Interviewer: The target is a CoA-binding protein from Balneolaceae.

Target sequence: MSELKKAALAFLSNQNIAVVGVSSKGDTAANFIYKKLRTSGYRVFPVNPNADIVEGDKCYKSLTSLSGIIDGVVIGTHPDVTPQIIRECAEINVGQVWIHRSIGQGSYHPAAIELAKELNISLIPGGCPLMFNEPVDFGHKCLRWFLMRSKKEKTPIGFHLK

Starting binder sequence: DDELMKLLVEDSEDVMELAMKGNKDKAKDLGMKKYLKRMKEAKKKGDKEAEKKTKVFYFPLMLHIN

Backbone model:
Amino acid sequence: MSELKKAALAFLSNQNIAVVGVSSKGDTAANFIYKKLRTSGYRVFPVNPNADIVEGDKCYKSLTSLSGIIDGVVIGTHPDVTPQIIRECAEINVGQVWIHRSIGQGSYHPAAIELAKELNISLIPGGCPLMFNEPVDFGHKCLRWFLMRSKKEKTPIGFHLK
Amino acid sequence: DDELMKLLVEDSEDVMELAMKGNKDKAKDLGMKKYLKRMKEAKKKGDKEAEKKTKVFYFPLMLHIN
């Protein structure tokens, strides 16, 4: 079992997950991640400072509103915002973060690796939760296969394999 | 399923390379062209499984070019 798969399963063992970057327009990867996790029985919290309602649910303006409530964060924003989101995770004591990145840059920022190390955050710096949250559809199986062949940064940091 | 997965991924490697280089609009345009071509081929052969798999591959592919 790959290190990425082990870290993905560990992250997905959390019940309370925030998804940052969910759009009120409903056509982003973050929206699909949010909906799939919601349907799978997770307690999910959409975060977007510019929206009141996303995917029919209350949207939170920031992670600070979720302090003490969430266990993990999926980052689906523009990559320039990713370092600040990681700092916010540290501020509210969320220790597990997944940066969405599949084909392009996604939400990945080069500073994310060292920042997570400095803040003692367990980080998955690539891939997508939909590639590992069973049942996995054919399209996400294909994208997972491509990801595992690619040289994109996806090596987990700080996950202790349980 | 492994054979079709390999075909679709390999056929779309140029789309993926454009996206990786930051040419997102060109990647989406090429991806749509390949989708339509693959669908037309599957329909001509009457291959319903290929039609279904082509749809479920290209929609997430296009979504993930961001």
């Amino acid at each position: 079992m790959s290190e990425l798969k082990k870290a993905a399963l560990a992250f997905l063992s959390n019940q309370n997950i925030a998804v940052v970057g969910v759009s009120s327009k409903g056509d982003t990867a973050a929206n699909f991640i949010y909906k799939k996790l919601r349907t799978s029985g997770y307690r999910v919290f959409p975060v977007n400072p510019n929206a009141d309602i996303v995917e029919g649910d209350k949207c939170y303006k920031s992670l600070t509103s979720l302090s003490g409530i969430i266990d993990g964060v999926v980052i689906g924003t523009h990559p320039d915002v990713t370092p600040q989101i990681i700092r916010e995770c540290a501020e509210i004591n969320v220790g597990q973060v997944w940066i969405h990145r599949s084909i392009g840059q996604g939400s990945y920022h080069p500073a994310a690796i060292e920042l997570a190390k400095e803040l003692n955050i367990s980080l998955i710096p690539g891939g997508c939760p939909l590639m590992f949250n069973e049942p996995v559809d054919f399209g996400h199986k294909c994208l997972r296969w491509f990801l595992m062949r690619s040289k994109k940064e996806k090596t987990p940091i700080g996950f202790h394999l349980k | 399923d492994d054979e079709l997965m390999k075909l679709l991924v390999e056929d779309s490697e140029d789309v993926m390379e454009l996206a990786m280089k930051g040419n997102k609009d060109k990647a989406k345009d090429l991806g749509m062209k390949k989708y339509l071509k693959r669908m037309k081929e599957a329909k001509k052969k009457g291959d319903k499984e290929a039609e279904k798999k082509t749809k479920v591959f290209y929609f997430p592919l296009m979504l993930h070019i961001n």

All structures and binding effects discussed here are computed rather than measured.

What does M16I do? Met16, in the binder's first helix, rests against target Ile103 and Phe146.

Designer: The calculation disfavors it. Isoleucine reaches both partners, but binder Met20 loses target Phe146. The branched side chain may disturb the neighboring packing in this setting. The starting binder remains the best design so far.

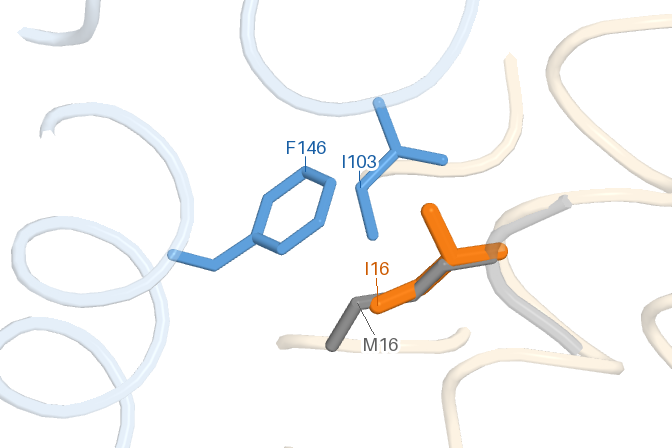
M16I beside target Ile103 and Phe146, with the old side chain gray, the new one orange and target residues blue. Each close-up shows one of several predicted models, with close polar atoms joined by dashes; a bond that most other predictions lack is treated as absent in the text.

Interviewer: And V56S, where valine in the binder's third helix touches target Phe138?

Designer: The predicted effect is strongly positive, and Ser56 is carried forward. It keeps the Phe138 contact, and its backbone forms a hydrogen bond with that of target Gly139. A smaller side chain probably lets the helix sit closer.

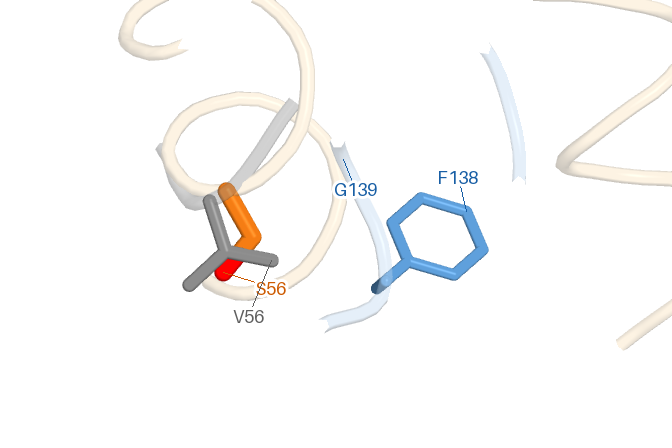
V56S with target Phe138 and Gly139.

Interviewer: Binder Ala19, in the first helix, only grazes target Ile103 and Gly104. What about A19S?

Designer: It is superior by the score and joins the best design so far. Ser19 lies against Ile103 and hydrogen-bonds to its backbone, while binder Met20 gains a backbone hydrogen bond there and binder Leu61 also makes contact. The added hydroxyl seems to help anchor this target loop.

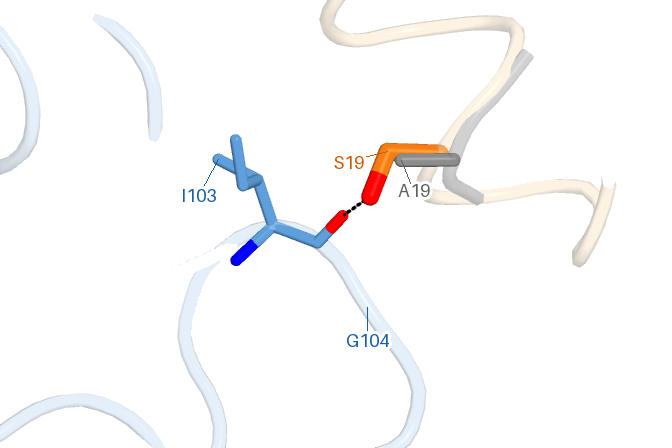
A19S with target Ile103 and Gly104.

Interviewer: M5W changes a first-helix methionine that meets target Phe138, Lys141, Cys142 and Trp145. How does it fare?

Designer: It is heavily disfavored by the calculation. Tryptophan misses Lys141, and binder Val9 and Glu13 lose target Phe146. The broad, rigid ring may shift the helix along the target surface.

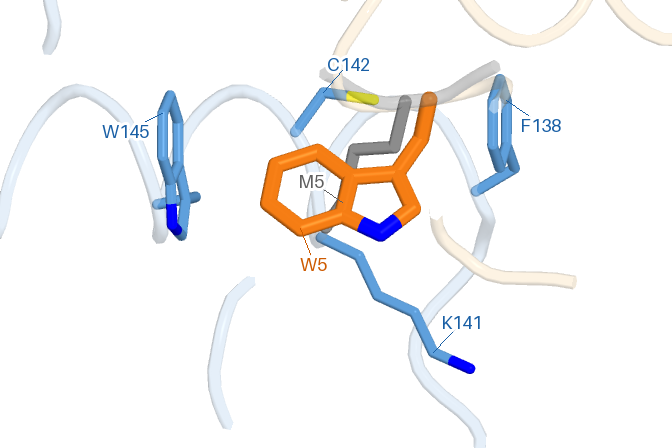
M5W with target Phe138, Lys141, Cys142 and Trp145.

Interviewer: What happens with M16K, at the methionine touching target Ile103 and Phe146?

Designer: The predicted effect is negative. Lysine retains both contacts, but binder Ser19 and Met20 lose some of their hold on Ile103, and Met20 leaves Phe146. A charge is probably unwelcome between these nonpolar partners.

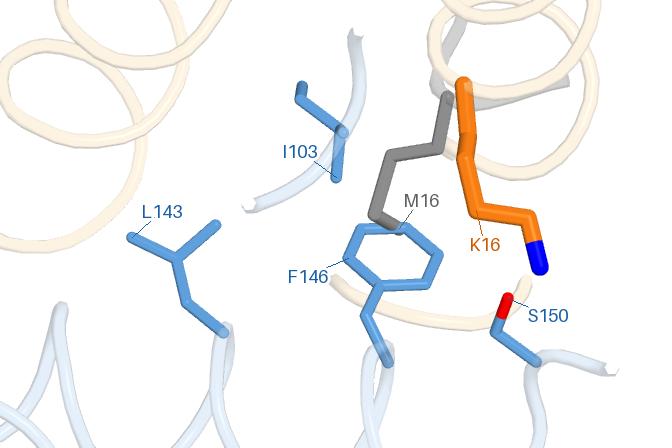
M16K with target Ile103, Leu143, Phe146 and Ser150.

Interviewer: His64, in the binder's third helix, hydrogen-bonds to target Ser102 and His140 and also touches Ile103, Cys128 and Leu143. What does H64M do?

Designer: That design is far inferior by the score. Methionine touches only Ser102 and Ile103, and the histidine's hydrogen bonds vanish, along with those from binder Ser19 and Met20 to Ile103. This site appears to need a ring that can both fill space and satisfy polar partners.

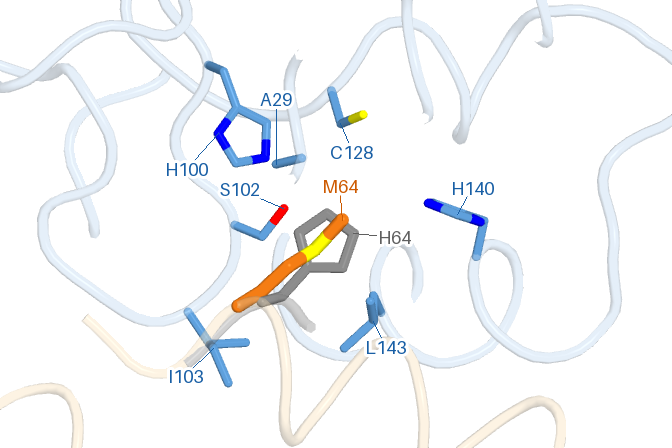
H64M with target Ala29, His100, Ser102, Ile103, Cys128, His140 and Leu143.

Interviewer: Take S56Y. The serine touches target Phe138 and has a backbone hydrogen bond to target Gly139.

Designer: The calculation strongly disfavors it. Tyrosine preserves both interactions, and binder His64 even gains target His100, so the contacts don't explain the drop. Since serine also outperforms valine, I infer that there is little room here.

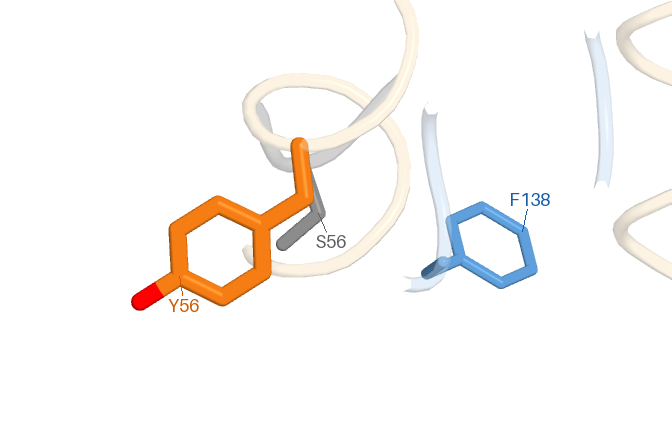
S56Y with target Phe138.

Interviewer: What about M5N with S56T? Met5 meets target Phe138, Lys141, Cys142 and Trp145, while Ser56 meets target Phe138 and Gly139.

Designer: Together they have a large negative predicted effect. The binder cannot be placed reliably, so its new contacts are unknown. Asparagine offers less nonpolar surface and threonine adds a branch, but their effects can't be separated.

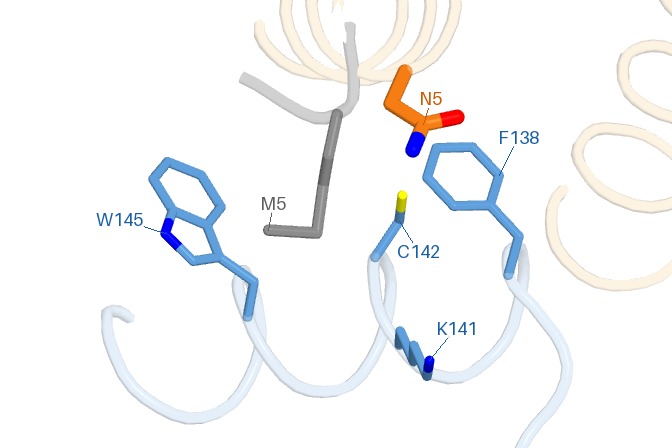
M5N with target Phe138, Lys141, Cys142 and Trp145.

Interviewer: Phe57, in the binder's third helix, lies against target Phe138 and Cys142. How does F57I compare?

Designer: By the score, it is much inferior. Isoleucine merely brushes target Gly139. Binder Lys6, Val9 and Lys53 also lose target Trp145, Phe146 and Phe138, respectively. The aromatic ring likely fills a space that supports both binder helices against the target.

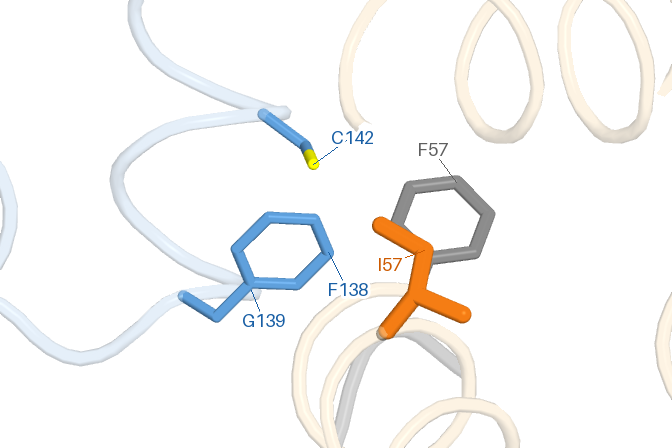
F57I with target Phe138, Gly139 and Cys142.

Interviewer: And L63M, replacing a third-helix leucine that contacts target Thr28, Ala29 and Phe32?

Designer: The predicted effect is about neutral, so Leu63 stays. Methionine keeps Ala29 and Phe32 but misses Thr28. A nonpolar side chain of similar size apparently serves about as well.

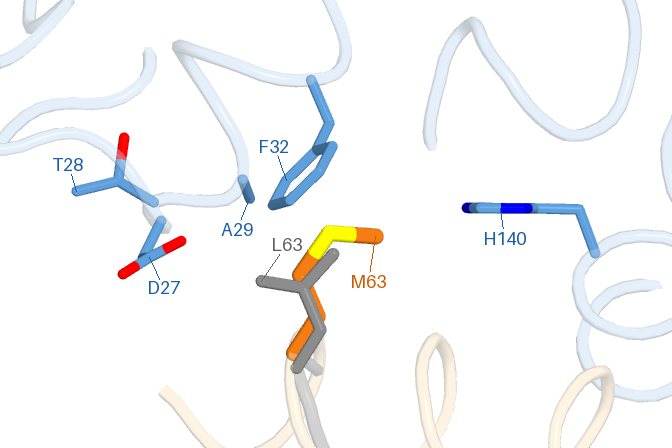
L63M with target Asp27, Thr28, Ala29, Phe32 and His140.

Interviewer: Consider M5W with H64Y. Met5 sits on the target's Phe138 and Trp145 patch, and His64 hydrogen-bonds to target Ser102 and His140.

Designer: The pair is strongly disfavored by the calculation, and no dependable binding arrangement emerges. Tyrosine may be too large for the histidine's site, but M5W is already very costly alone, so this says little about Tyr64 itself.

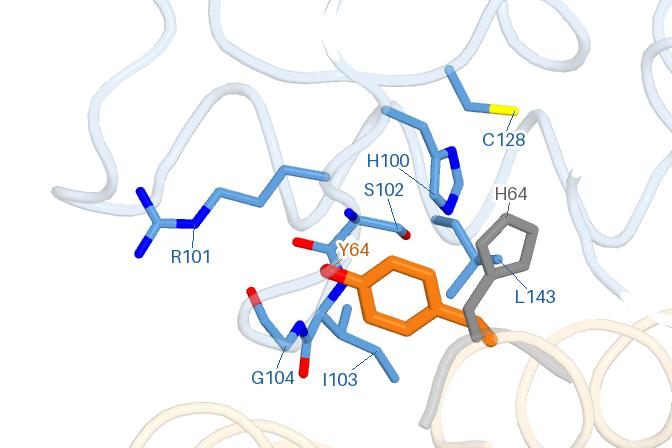
H64Y, with the variant laid onto the earlier design's pose, beside target His100, Arg101, Ser102, Ile103, Gly104, Cys128 and Leu143.

Interviewer: Binder Glu17, in the first helix, has no consistent contact with the target. Does E17S matter?

Designer: Its predicted effect is negative. Serine makes no lasting contact either. Binder Glu13 loses target Phe146, while binder His64 gains a hydrogen bond to target His100. These shifts offer no clear explanation, though serine's lower preference for helices could contribute.

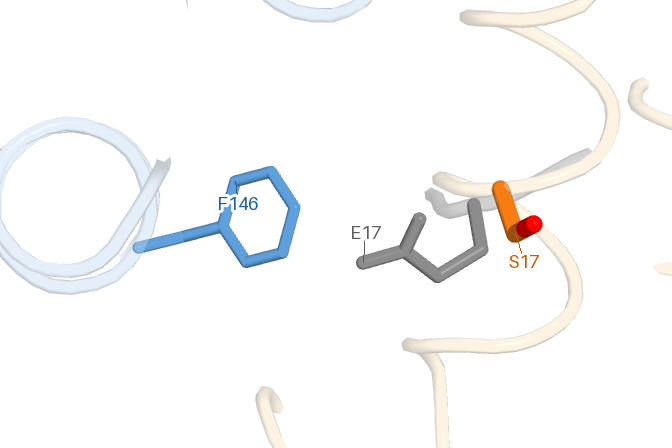
E17S with target Phe146.

Interviewer: What about M5L, at the methionine contacting target Phe138, Lys141, Cys142 and Trp145?

Designer: It comes out far inferior by the score. Leucine reaches the same residues, yet binder Leu61 loses target Ile103, and binder Asn66 loses a backbone hydrogen bond to target Gln105. The local contacts don't account for this. Methionine's flexible, unbranched chain may allow a fit that leucine cannot reproduce.

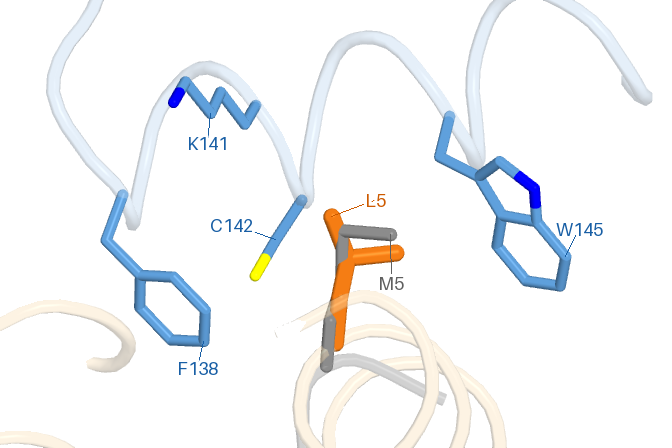
M5L with target Phe138, Lys141, Cys142 and Trp145.

Interviewer: L61S and H64L both change the third helix. Leu61 touches target Ile103, and His64 occupies the site around target Ser102 and His140. What follows?

Designer: A large negative predicted effect. Ser61 now meets target Gly139 and Leu143, Leu64 touches only target Ala29, and binder Ser19 lets go of Ile103. Losing the histidine's hydrogen bonds is a plausible cause, as with H64M, but either replacement could contribute.

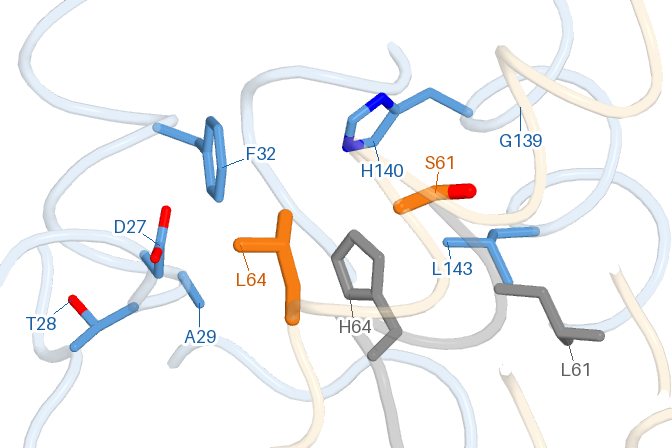
H64L and L61S with target Asp27, Thr28, Ala29, Phe32, Gly139, His140 and Leu143.

Interviewer: How about M16I with K24Y? Met16 touches target Ile103 and Phe146, while Lys24, in the binder's second helix, has no regular target partner.

Designer: The calculation favors this pair, and both enter the best design so far. Ile16 keeps the methionine's partners, and Tyr24 hydrogen-bonds to the backbone of target Gln105. That extra link to the loop may explain the gain. However, M16I alone was disfavored in a binder lacking Ser19 and Ser56, so neither replacement is isolated in this setting.

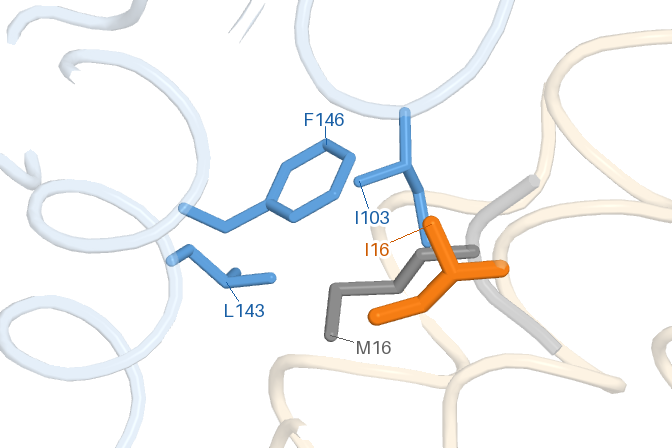
M16I with target Ile103, Leu143 and Phe146.

Interviewer: Leu63 contacts target Thr28, Ala29 and Phe32, and Ile65, in the binder's tail, just skims target Ile103. What do L63V and I65Y do together?

Designer: They make a design that is much inferior by the score. Neither new residue holds a stable target contact, and binder His64 no longer nestles against target Ile103 and His140. Valine may be too short to reach where leucine and methionine do, although tyrosine could share the blame.

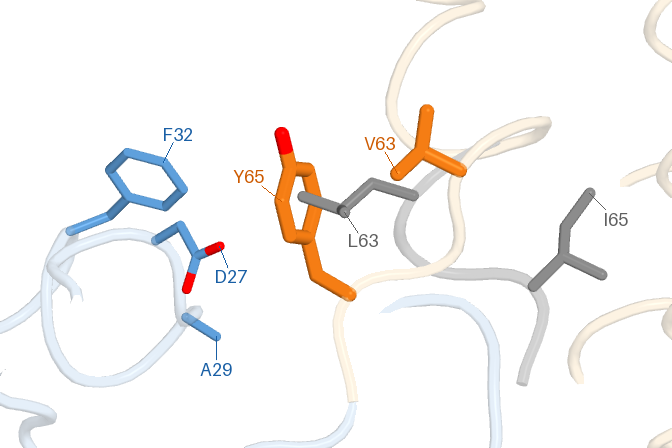
L63V and I65Y, with the old binder laid onto the new pose, beside target Asp27, Ala29 and Phe32.

Interviewer: And K53Q, where lysine in the binder's third helix leans on target Phe138?

Designer: The calculation shows no real preference, and Lys53 is retained. Glutamine makes only glancing contact with Phe138, which suggests that neither the lysine's charge nor its packing contributes much.

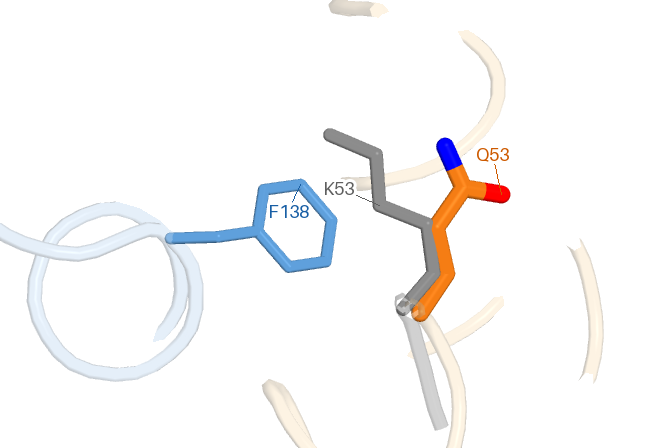
K53Q with target Phe138.

Interviewer: What does M5F do at the methionine beside target Phe138, Lys141, Cys142 and Trp145?

Designer: The predicted effect is strongly negative. Phenylalanine keeps only Phe138 and Cys142, and binder Lys6 also loses Trp145. Together with the tryptophan and leucine results, this suggests that shape and flexibility matter here beyond simple hydrophobicity.

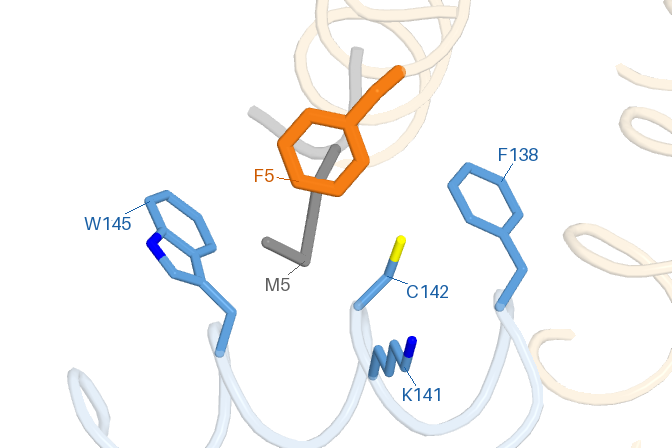
M5F with target Phe138, Lys141, Cys142 and Trp145.

Interviewer: Pro60, in the binder's third helix, sits against target Gly139 and His140. What about P60V?

Designer: It is favored by the calculation and is kept. Valine holds both contacts and adds target Leu143. Binder Phe59 reaches target Phe32, and binder His64 gains a hydrogen bond to target His100 while giving up its packing against His140. Binder Ser56 leaves Phe138 and now bonds to the Gly139 backbone through its side chain. Valine supplies the backbone NH that proline lacks, which may let the helix settle differently.

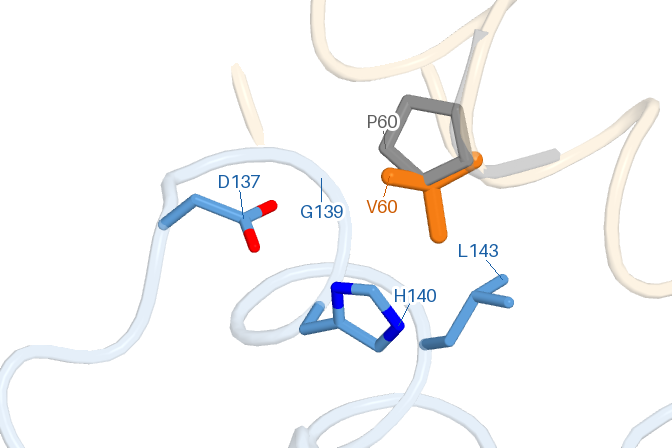
P60V with target Asp137, Gly139, His140 and Leu143.

Interviewer: Which design is best overall?

Designer: The one combining M16I, A19S, K24Y, V56S and P60V. It is far superior to the starting binder by the score, and its interface is predicted with confidence.

Final binder sequence: DDELMKLLVEDSEDVIELSMKGNYDKAKDLGMKKYLKRMKEAKKKGDKEAEKKTKSFYFVLMLHIN

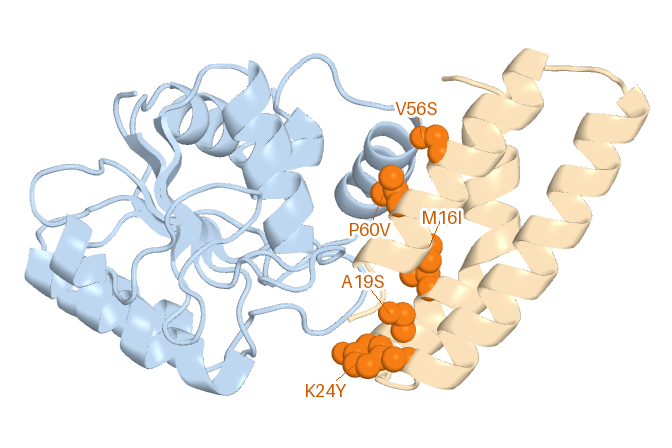
The whole final complex, with the target pale blue, the binder pale orange and side chains that differ from the start as orange spheres.

Interviewer: What does this target want from a binder?

Designer: The predictions favor nonpolar coverage of the target helix bearing Phe138, Cys142, Trp145 and Phe146. On the binder, that means flexible methionine at position 5, aromatic phenylalanine at 57 and an uncharged, hydrophobic residue at 16. Near target Gly139, they favor a small serine at 56 and valine over proline at 60. Leucine or methionine at 63 suits target Ala29 and Phe32.

They also favor well-placed hydrogen bonds: binder His64 with target His100, Ser102 and His140, and binder Ser19 with the backbone of target Ile103. Binder Tyr24 adds a link to target Gln105, though its benefit is seen only alongside Ile16.

The predictions argue against rings or leucine at binder position 5, lysine at 16, bulk at 56, isoleucine at 57 and a nonpolar substitute for His64. Even Glu17, without a target partner of its own, is predicted to do better than serine.